# Reading the interface between a minibinder and TabA

The target is TabA, a toxin-antitoxin biofilm protein from Cardiobacterium. Its binding site consists of beta strands bordered by loops and a little helix, and it presents exposed backbone alongside both nonpolar and charged side chains.

Target sequence: MNIDNLHHIDPRRYSARINTALDWLRAQDFSILAAGCYDIDSGMRAERFGLTTRPREEITPEVHCDHIDIQYLISGIEDIACRLDDGTIAPSGAYDPSRDVAFYPQTLDGESLLHLQAGDFAILYPGEIHRPGCGTGNIVDKIVIKIRFDTL

The starting design is a minibinder of 72 residues: QILPPGVSLYKVEAKDDDGEWHKLAGYKDEETGEVELEFENPGYSLDDLSDEQIQRAKDLVRETAELLRAQQ

Predicted structure:
């Protein structure tokens, strides 16, 4: 997992597939891009949506097994609570392969916060436990790009 | 997929009768204010929520939409 700013990056930090997703973000005019889902290419899709941030305890932690997340803030302030999976944490339910998601207990301790502002993004790799949308009632407009891990 | 014109996407959380939190997608028709909800986990459905919990989730979607509009 890492964070960066879309308009001040060193592209050598990222694979070609991740740089493709970042280029797609830079090409958008968010004043006219509609909410919903976009197929960028085979194995890469974006979703634009709004949310109101909530206390961390109200957001179920999740993990992906087959996709990388790029979580980009168009506007607002958001914390993403992350927990390293050291092999001691049991999921709260079965993995859903159709959505590529598993969930973790609401009472998950030892988390680190990624603090994001407008123009920032986080990259979350398969196996990285996270709960996005943490905050004190801030209003967020964001894009999440999912990249199939097997296309890297 | 790109949503129909005038339909926007929001993400909200809802708590069920067992005290468990769930992630929902809310699709709001910006002309009528009507909201349709979808569970992000396919093992659950709106039958797992009470009418009051469903209405609260829809109200959260509408509140988020109004606050976003006010910031623009």
């Amino acid at each position: 997992m890492n964070i960066d700013n879309l308009h001040h990056i060193d592209p050598r930090r990222y694979s070609a597939r991740i740089n493709t997703a970042l280029d797609w973000l830079r090409a958008q005019d968010f004043s006219i891009l509609a909410a919903g889902c976009y197929d960028i290419d085979s194995g890469m899709r974006a979703e634009r949506f709004g949310l109101t941030t909530r206390p961390r305890e109200e957001i179920t932690p999740e993990v992906h097994c087959d996709h990388i997340d790029i979580q980009y803030l168009i506007s607002g302030i958001e914390d993403i609570a992350c927990r390293l999976d050291d092999g001691t944490i049991a999921p709260s339910g079965a993995y859903d392969p159709s959505r590529d998601v598993a969930f973790y207990p609401q009472t998950l301790d030892g988390e680190s916060l990624l603090h994001l502002q407008a123009g920032d993004f986080a990259i979350l790799y398969p196996g990285e436990i996270h709960r996005p949308g943490c905050g004190t009632g801030n209003i967020v407009d964001k894009i999440v790009i999912k990249i199939r891990f097997d296309t890297l | 997929q790109i949503l129909p014109p005038g339909v926007s996407l929001y993400k909200v959380e809802a708590k069920d009768d067992d005290g468990e939190w769930h992630k929902l997608a809310g699709y709001k028709d910006e002309e009528t204010g009507e909201v349709e909800l979808e569970f992000e986990n396919p093992g659950y459905s709106l039958d797992d929520l009470s009418d009051e919990q469903i209405q609260r989730a829809k109200d959260l979607v509408r509140e988020t939409a109004e606050l976003l509009r006010a910031q623009q």

Every statement here about better or worse binding rests on scoring the interfaces of predicted structures, with nothing measured.

In the starting model, the binder's first strand pairs with the backbone of target G50, and its N-terminal loop lies along target C37. Its second strand reaches target E58, T60 and E62, while a helix rests against target L51, T52 and I139. Each trial alters the current lead, the best design so far, and is compared with it.

## The first strand and its surroundings

Trial 1 combines Q1H, E13Q and E38Q, and the variant ranks lower than the starting design. Binder Q1 forms a backbone hydrogen bond with target C37, whereas histidine only grazes that residue, and the neighboring bond from binder I2 disappears too. Binder E13 rests against target I59, while glutamine merely brushes target R54, E58 and I59. Binder position 38 has no lasting contact in either form. Loosening at the terminus or on the strand could explain the result, but their effects cannot be separated.

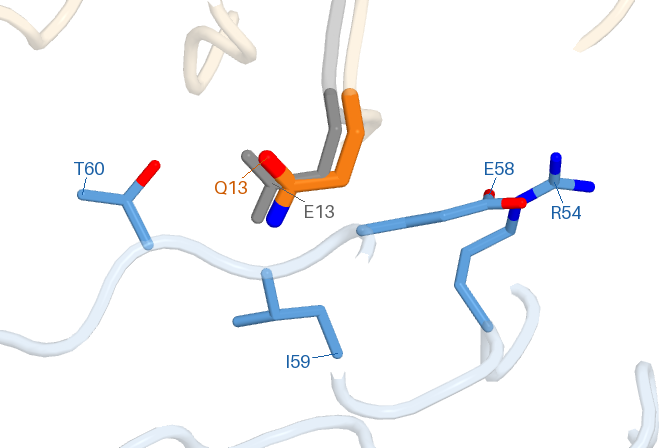
E13Q is shown near target R54, E58, I59 and T60, with the old side chain in gray, the new one in orange and target residues in blue. Dashes in these pictures mark polar contacts in a single prediction; some don't hold up in repeat predictions, and the text doesn't count them.

Trial 2, K11F, is expected to reduce affinity greatly. Binder K11 lies against target F49, forms a backbone hydrogen bond with target G50 and makes a salt bridge with target E47. Phenylalanine preserves the packing and the backbone bond but has no charge to offer. Although some packing elsewhere also shifts, the lost salt bridge is the likeliest cause. Lysine suits this spot because its hydrocarbon stem can cover a ring while its tip meets an acid.

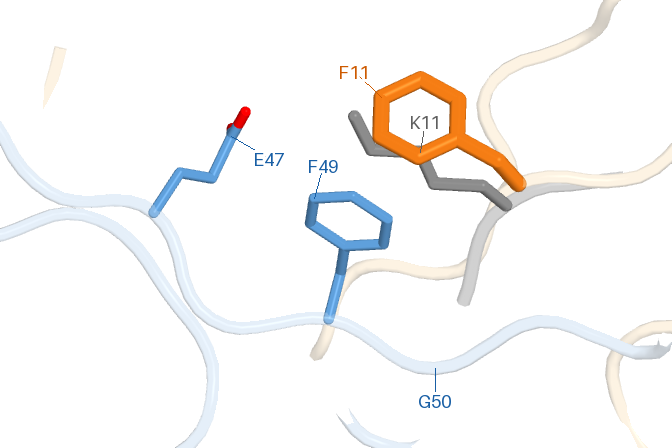
K11F is shown with target E47, F49 and G50.

In trial 3, E13M is far inferior by the score. Methionine leans on target R54 in place of I59, and on the second strand, binder W21 and K23 lose their packing with target Q106 and F103, respectively. The change removes a negative charge within reach of an arginine, and nonpolar contact appears to be a poor substitute.

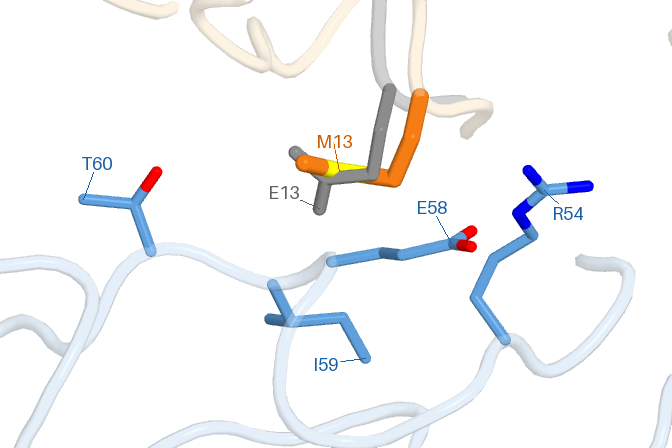
E13M appears beside target R54, E58, I59 and T60.

Trial 4 brings together K11L, E13Q and L68V, and it ranks far lower. In the current lead, these binder positions supply the salt bridge to target E47 and packing against target F49, I59, I139 and D141. The variant cannot be placed reliably on TabA, so its new contacts are unknown. Removing the lysine's charge fits the lesson of K11F, though the other changes may contribute as well.

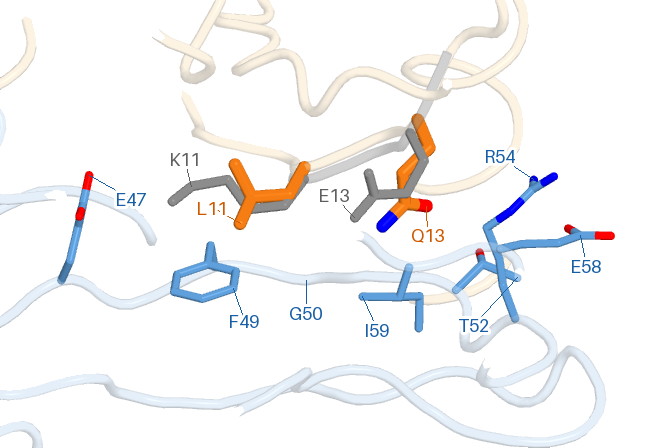
K11L and E13Q are shown among target E47, F49, G50, T52, R54, E58 and I59.

With L9E, trial 5 is expected to reduce affinity sharply. Binder L9 sits against target E47 and F49 while its backbone bonds to target G50. No dependable arrangement emerges for the glutamate variant. A reasonable inference is that a carboxylate is costly here, since it would shed water beside an aromatic ring and face another negative charge.

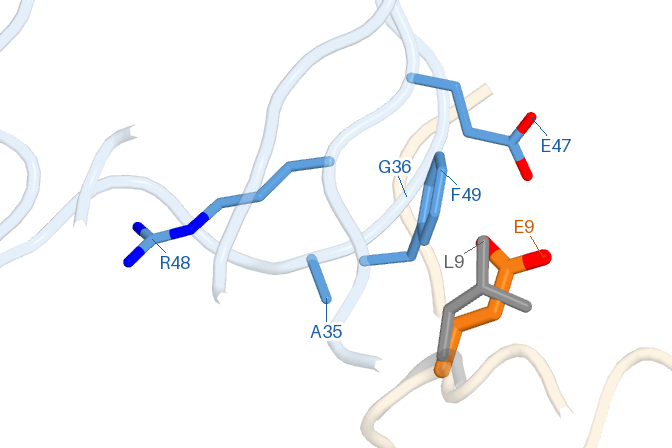
L9E is drawn with target A35, G36, E47, R48 and F49.

Trial 6 makes the change E13R, which also ranks far lower. The original glutamate touches target I59, but with arginine the binder's placement becomes uncertain. Reversing the charge near target R54 may create repulsion, and the longer side chain may be difficult to accommodate. The starting design remains the current lead.

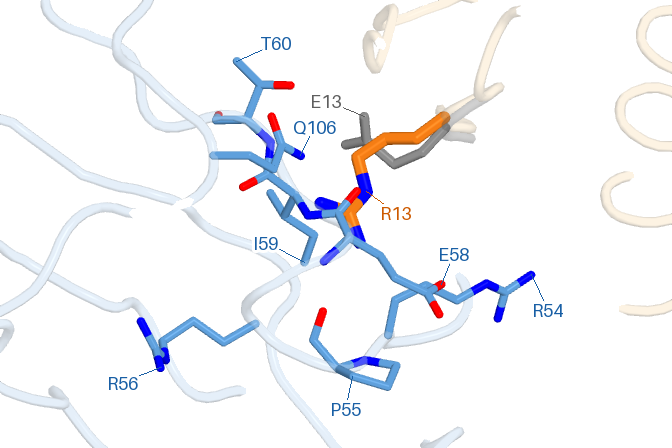
E13R, with the variant overlaid on the earlier design's pose, is shown near target R54, R56, E58 and I59.

## The N-terminal loop

Trial 7, Q1S, ranks higher and becomes the current lead. Serine makes the same backbone hydrogen bond to target C37 as glutamine does. A small polar residue is chemically reasonable at an exposed chain end, but the contacts do not explain the gain.

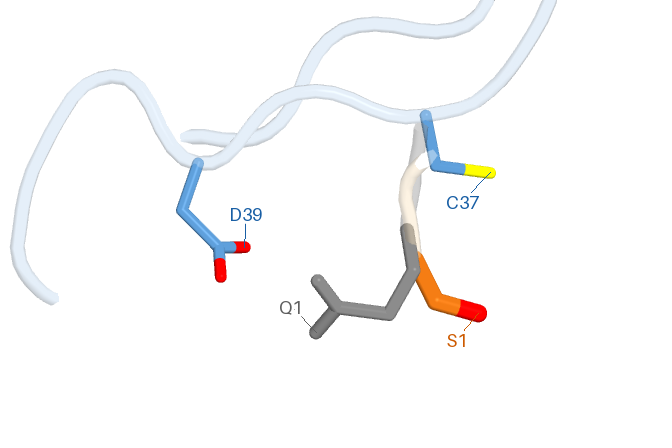
Q1S is shown beside target C37 and D39.

Trial 8 adds I2N, a change expected to enhance affinity. In the current lead, binder I2 makes only glancing contact with target C37. Asparagine settles against that residue, restores the bond between the backbones and adds a side-chain hydrogen bond to its backbone. Binder S1 also gains a bond to the backbone of target A35, while binder F39 loses a backbone bond to target R99. A short amide may suit this stretch of exposed backbone better than a branched hydrocarbon. I2N is carried forward with Q1S.

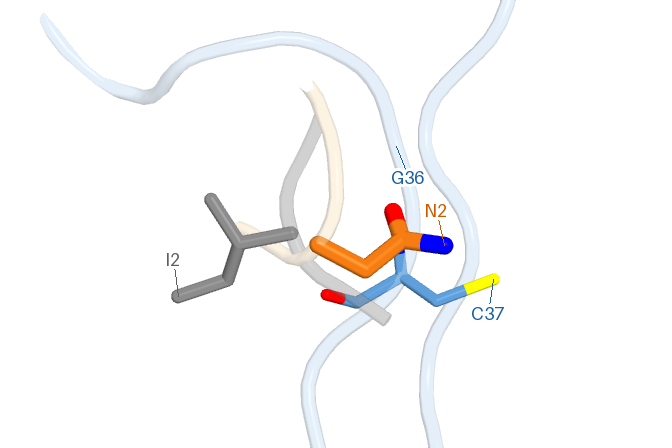
I2N appears with target G36 and C37.

## The helix and the outer loops

Trial 9 combines N41D, L60E and L67Q, and the result is superior by the score. On the binder helix, L60 scarcely reaches target R54, whereas glutamate forms a salt bridge with it. Binder Q67 keeps the contact that leucine makes with target I139. In a binder loop, N41 skims target R99 and F103, and aspartate skims only F103.

The new salt bridge is an attractive explanation, but no variant isolates it. The gain comes even though binder N2 loses its side-chain bond to target C37 and binder Q71 eases away from target I139. All three changes enter the current lead.

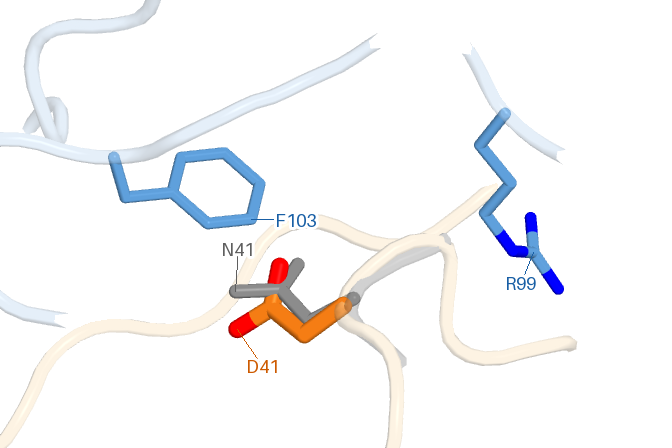
N41D is shown near target R99 and F103.

Trial 10, E31D, ranks about level with the current lead and is not kept. Neither acid makes a persistent contact with TabA from this binder loop. Shortening the side chain while preserving its charge seems to matter little away from the interface.

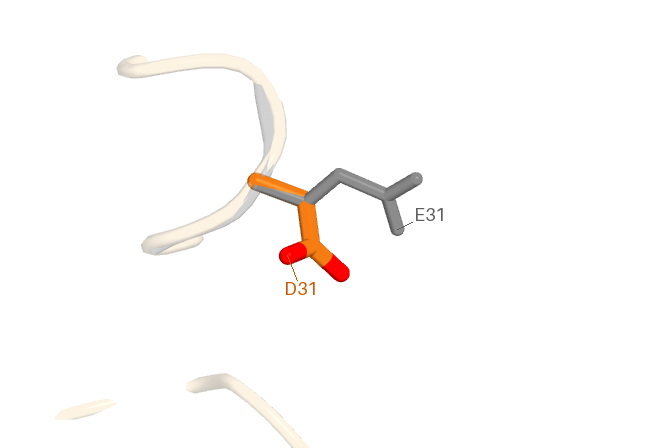
E31D is shown with no target residue close enough to draw.

In trial 11, D17S leaves predicted affinity essentially unchanged. This binder loop position is also out of steady contact before and after, which probably explains why even the loss of a charge is tolerated. The current lead retains D17.

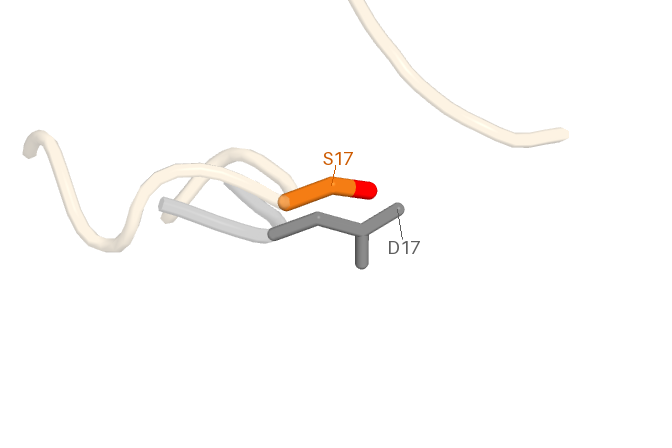
D17S appears without any target residue in drawing range.

Trial 12 introduces Q71L and is far inferior by the score. Binder Q71, near the end of the helix, only brushes target I139. Leucine instead lies against target R99 and V101, with the whole binder in a different orientation. These contacts therefore belong to another arrangement and cannot be counted as additions to the existing interface. An exposed leucine may favor a competing nonpolar patch, though the cause of the move is uncertain.

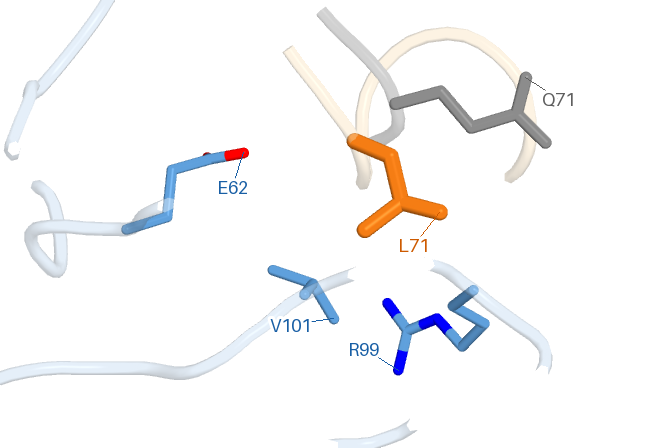
Q71L, with the old binder overlaid on the new pose, is shown near target E62, R99 and V101.

## Across the strand, helix and loops

Trial 13 joins S1Q, E13N and E60L, which together are expected to reduce affinity greatly. In the current lead, binder S1 touches target Y38, and binder E13 now lies against target R54, forming a salt bridge with it just as binder E60 does. The variant has no trustworthy placement. Stripping both acids from around that arginine is a plausible cause, although the terminal change comes with them and no single position can take the blame.

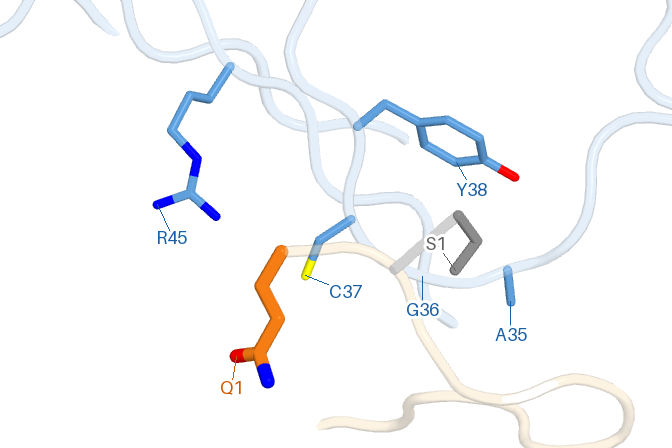
S1Q, with the variant superposed on the earlier design's pose, is shown with target A35, G36, C37, Y38 and R45.

Trial 14, Q67F, ranks lower. Phenylalanine contacts target I139 as glutamine does, and binder T64 and L68 gain packing against target G50 and D141, respectively. The contacts offer no clear reason for the decline. Leucine, glutamine and phenylalanine all reach the same isoleucine from here, so touching it does not by itself decide the ranking.

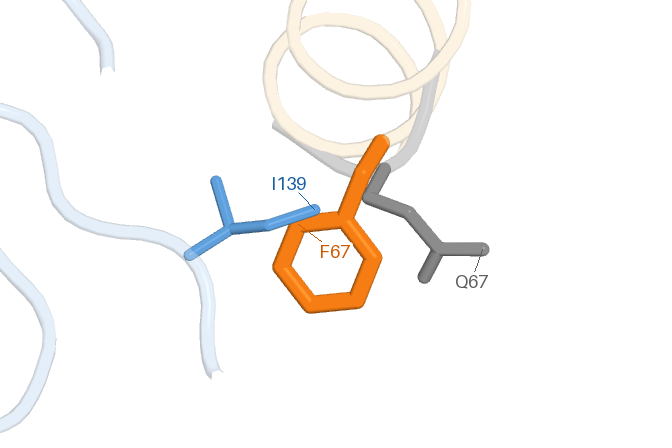
Q67F is drawn beside target I139.

The change in trial 15 is T64Q, and it ranks far lower. Binder T64 nestles against target L51 and hydrogen bonds to target T52. Glutamine touches both, along with target I139, but loses the hydrogen bond. Binder W21 also loses its backbone bond to target T60 and its contact with target Q106, and binder K23 no longer packs against target T60. Renewed contacts from binder N2 and Q71 do not compensate. Threonine's short reach may let the helix and the second strand seat at the same time.

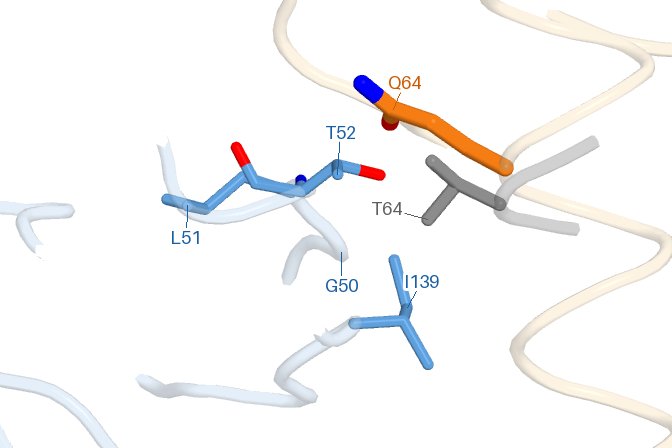
T64Q is shown with target G50, L51, T52 and I139.

Trial 16, E13K, is far inferior by the score. The glutamate's packing and salt bridge with target R54 vanish, lysine finds no stable partner, and the binder adopts a different pose. Methionine, arginine and lysine each fare badly at this position, as do the combinations containing glutamine or asparagine. Their shared feature is the missing negative charge, which suggests that the acid itself matters.

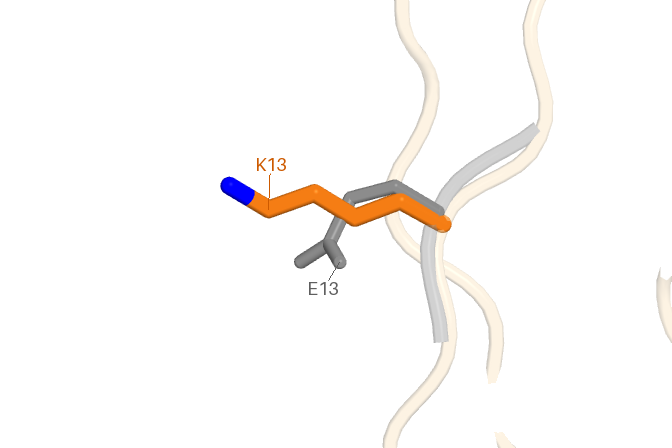
E13K is shown with the old binder overlaid on the new pose and no target residue near enough to draw.

Trial 17 makes the change E40D, which ranks about the same and is not adopted. Both acids hydrogen bond to target R99 through the binder's backbone, so side-chain length plausibly matters little. Binder N2 regains its side-chain bond to target C37 without an evident benefit.

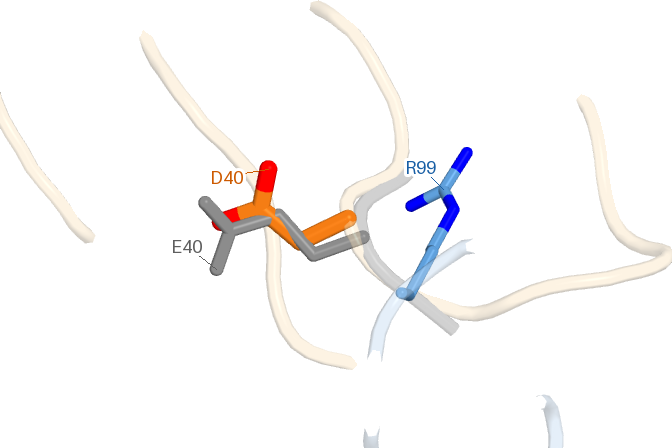
E40D appears next to target R99.

## The whole interface

The best design is the one from trial 9, carrying Q1S, I2N, N41D, L60E and L67Q. It ranks far higher than the starting design, and its interface is predicted with confidence.

Final sequence: SNLPPGVSLYKVEAKDDDGEWHKLAGYKDEETGEVELEFEDPGYSLDDLSDEQIQRAKDEVRETAEQLRAQQ

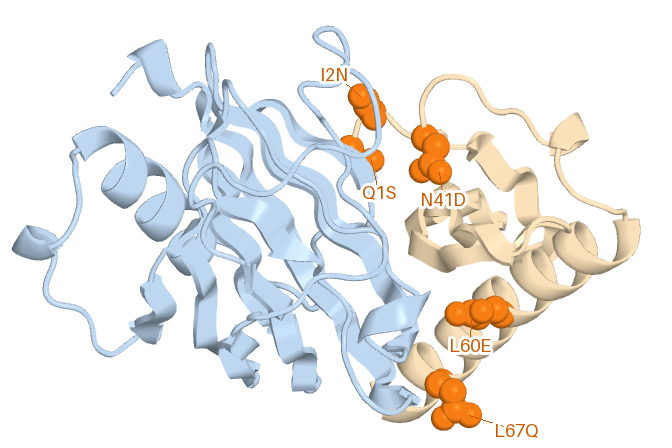
The final complex is shown with the target in pale blue, the binder in pale orange and the side chains that differ from the start as orange spheres.

The predictions favor a binder strand paired with target G50, with side chains matched to their neighbors. Binder position 9 suits a nonpolar residue such as leucine against target F49, and position 11 suits a lysine that covers the same ring while reaching target E47. Glutamate is favored at binder position 13, facing target R54. Another at binder position 60 pairs with that arginine, though its support comes only from combined changes.

Around this center, the models favor a compact hydrogen-bonding threonine at binder position 64 and small polar residues at positions 1 and 2, near target C37. Binder Q67 and L68 cover target I139. Binder W21, K23 and P42 extend the interface, with the lysine pairing with target E62, but their alternatives are untested.

The predictions argue against an acid at binder position 9, loss of the charge at 11 or 13, a longer side chain such as glutamine at 64, phenylalanine at 67 and leucine at 71. On this surface, they favor complementary charges and well-placed hydrogen bonds over added nonpolar bulk.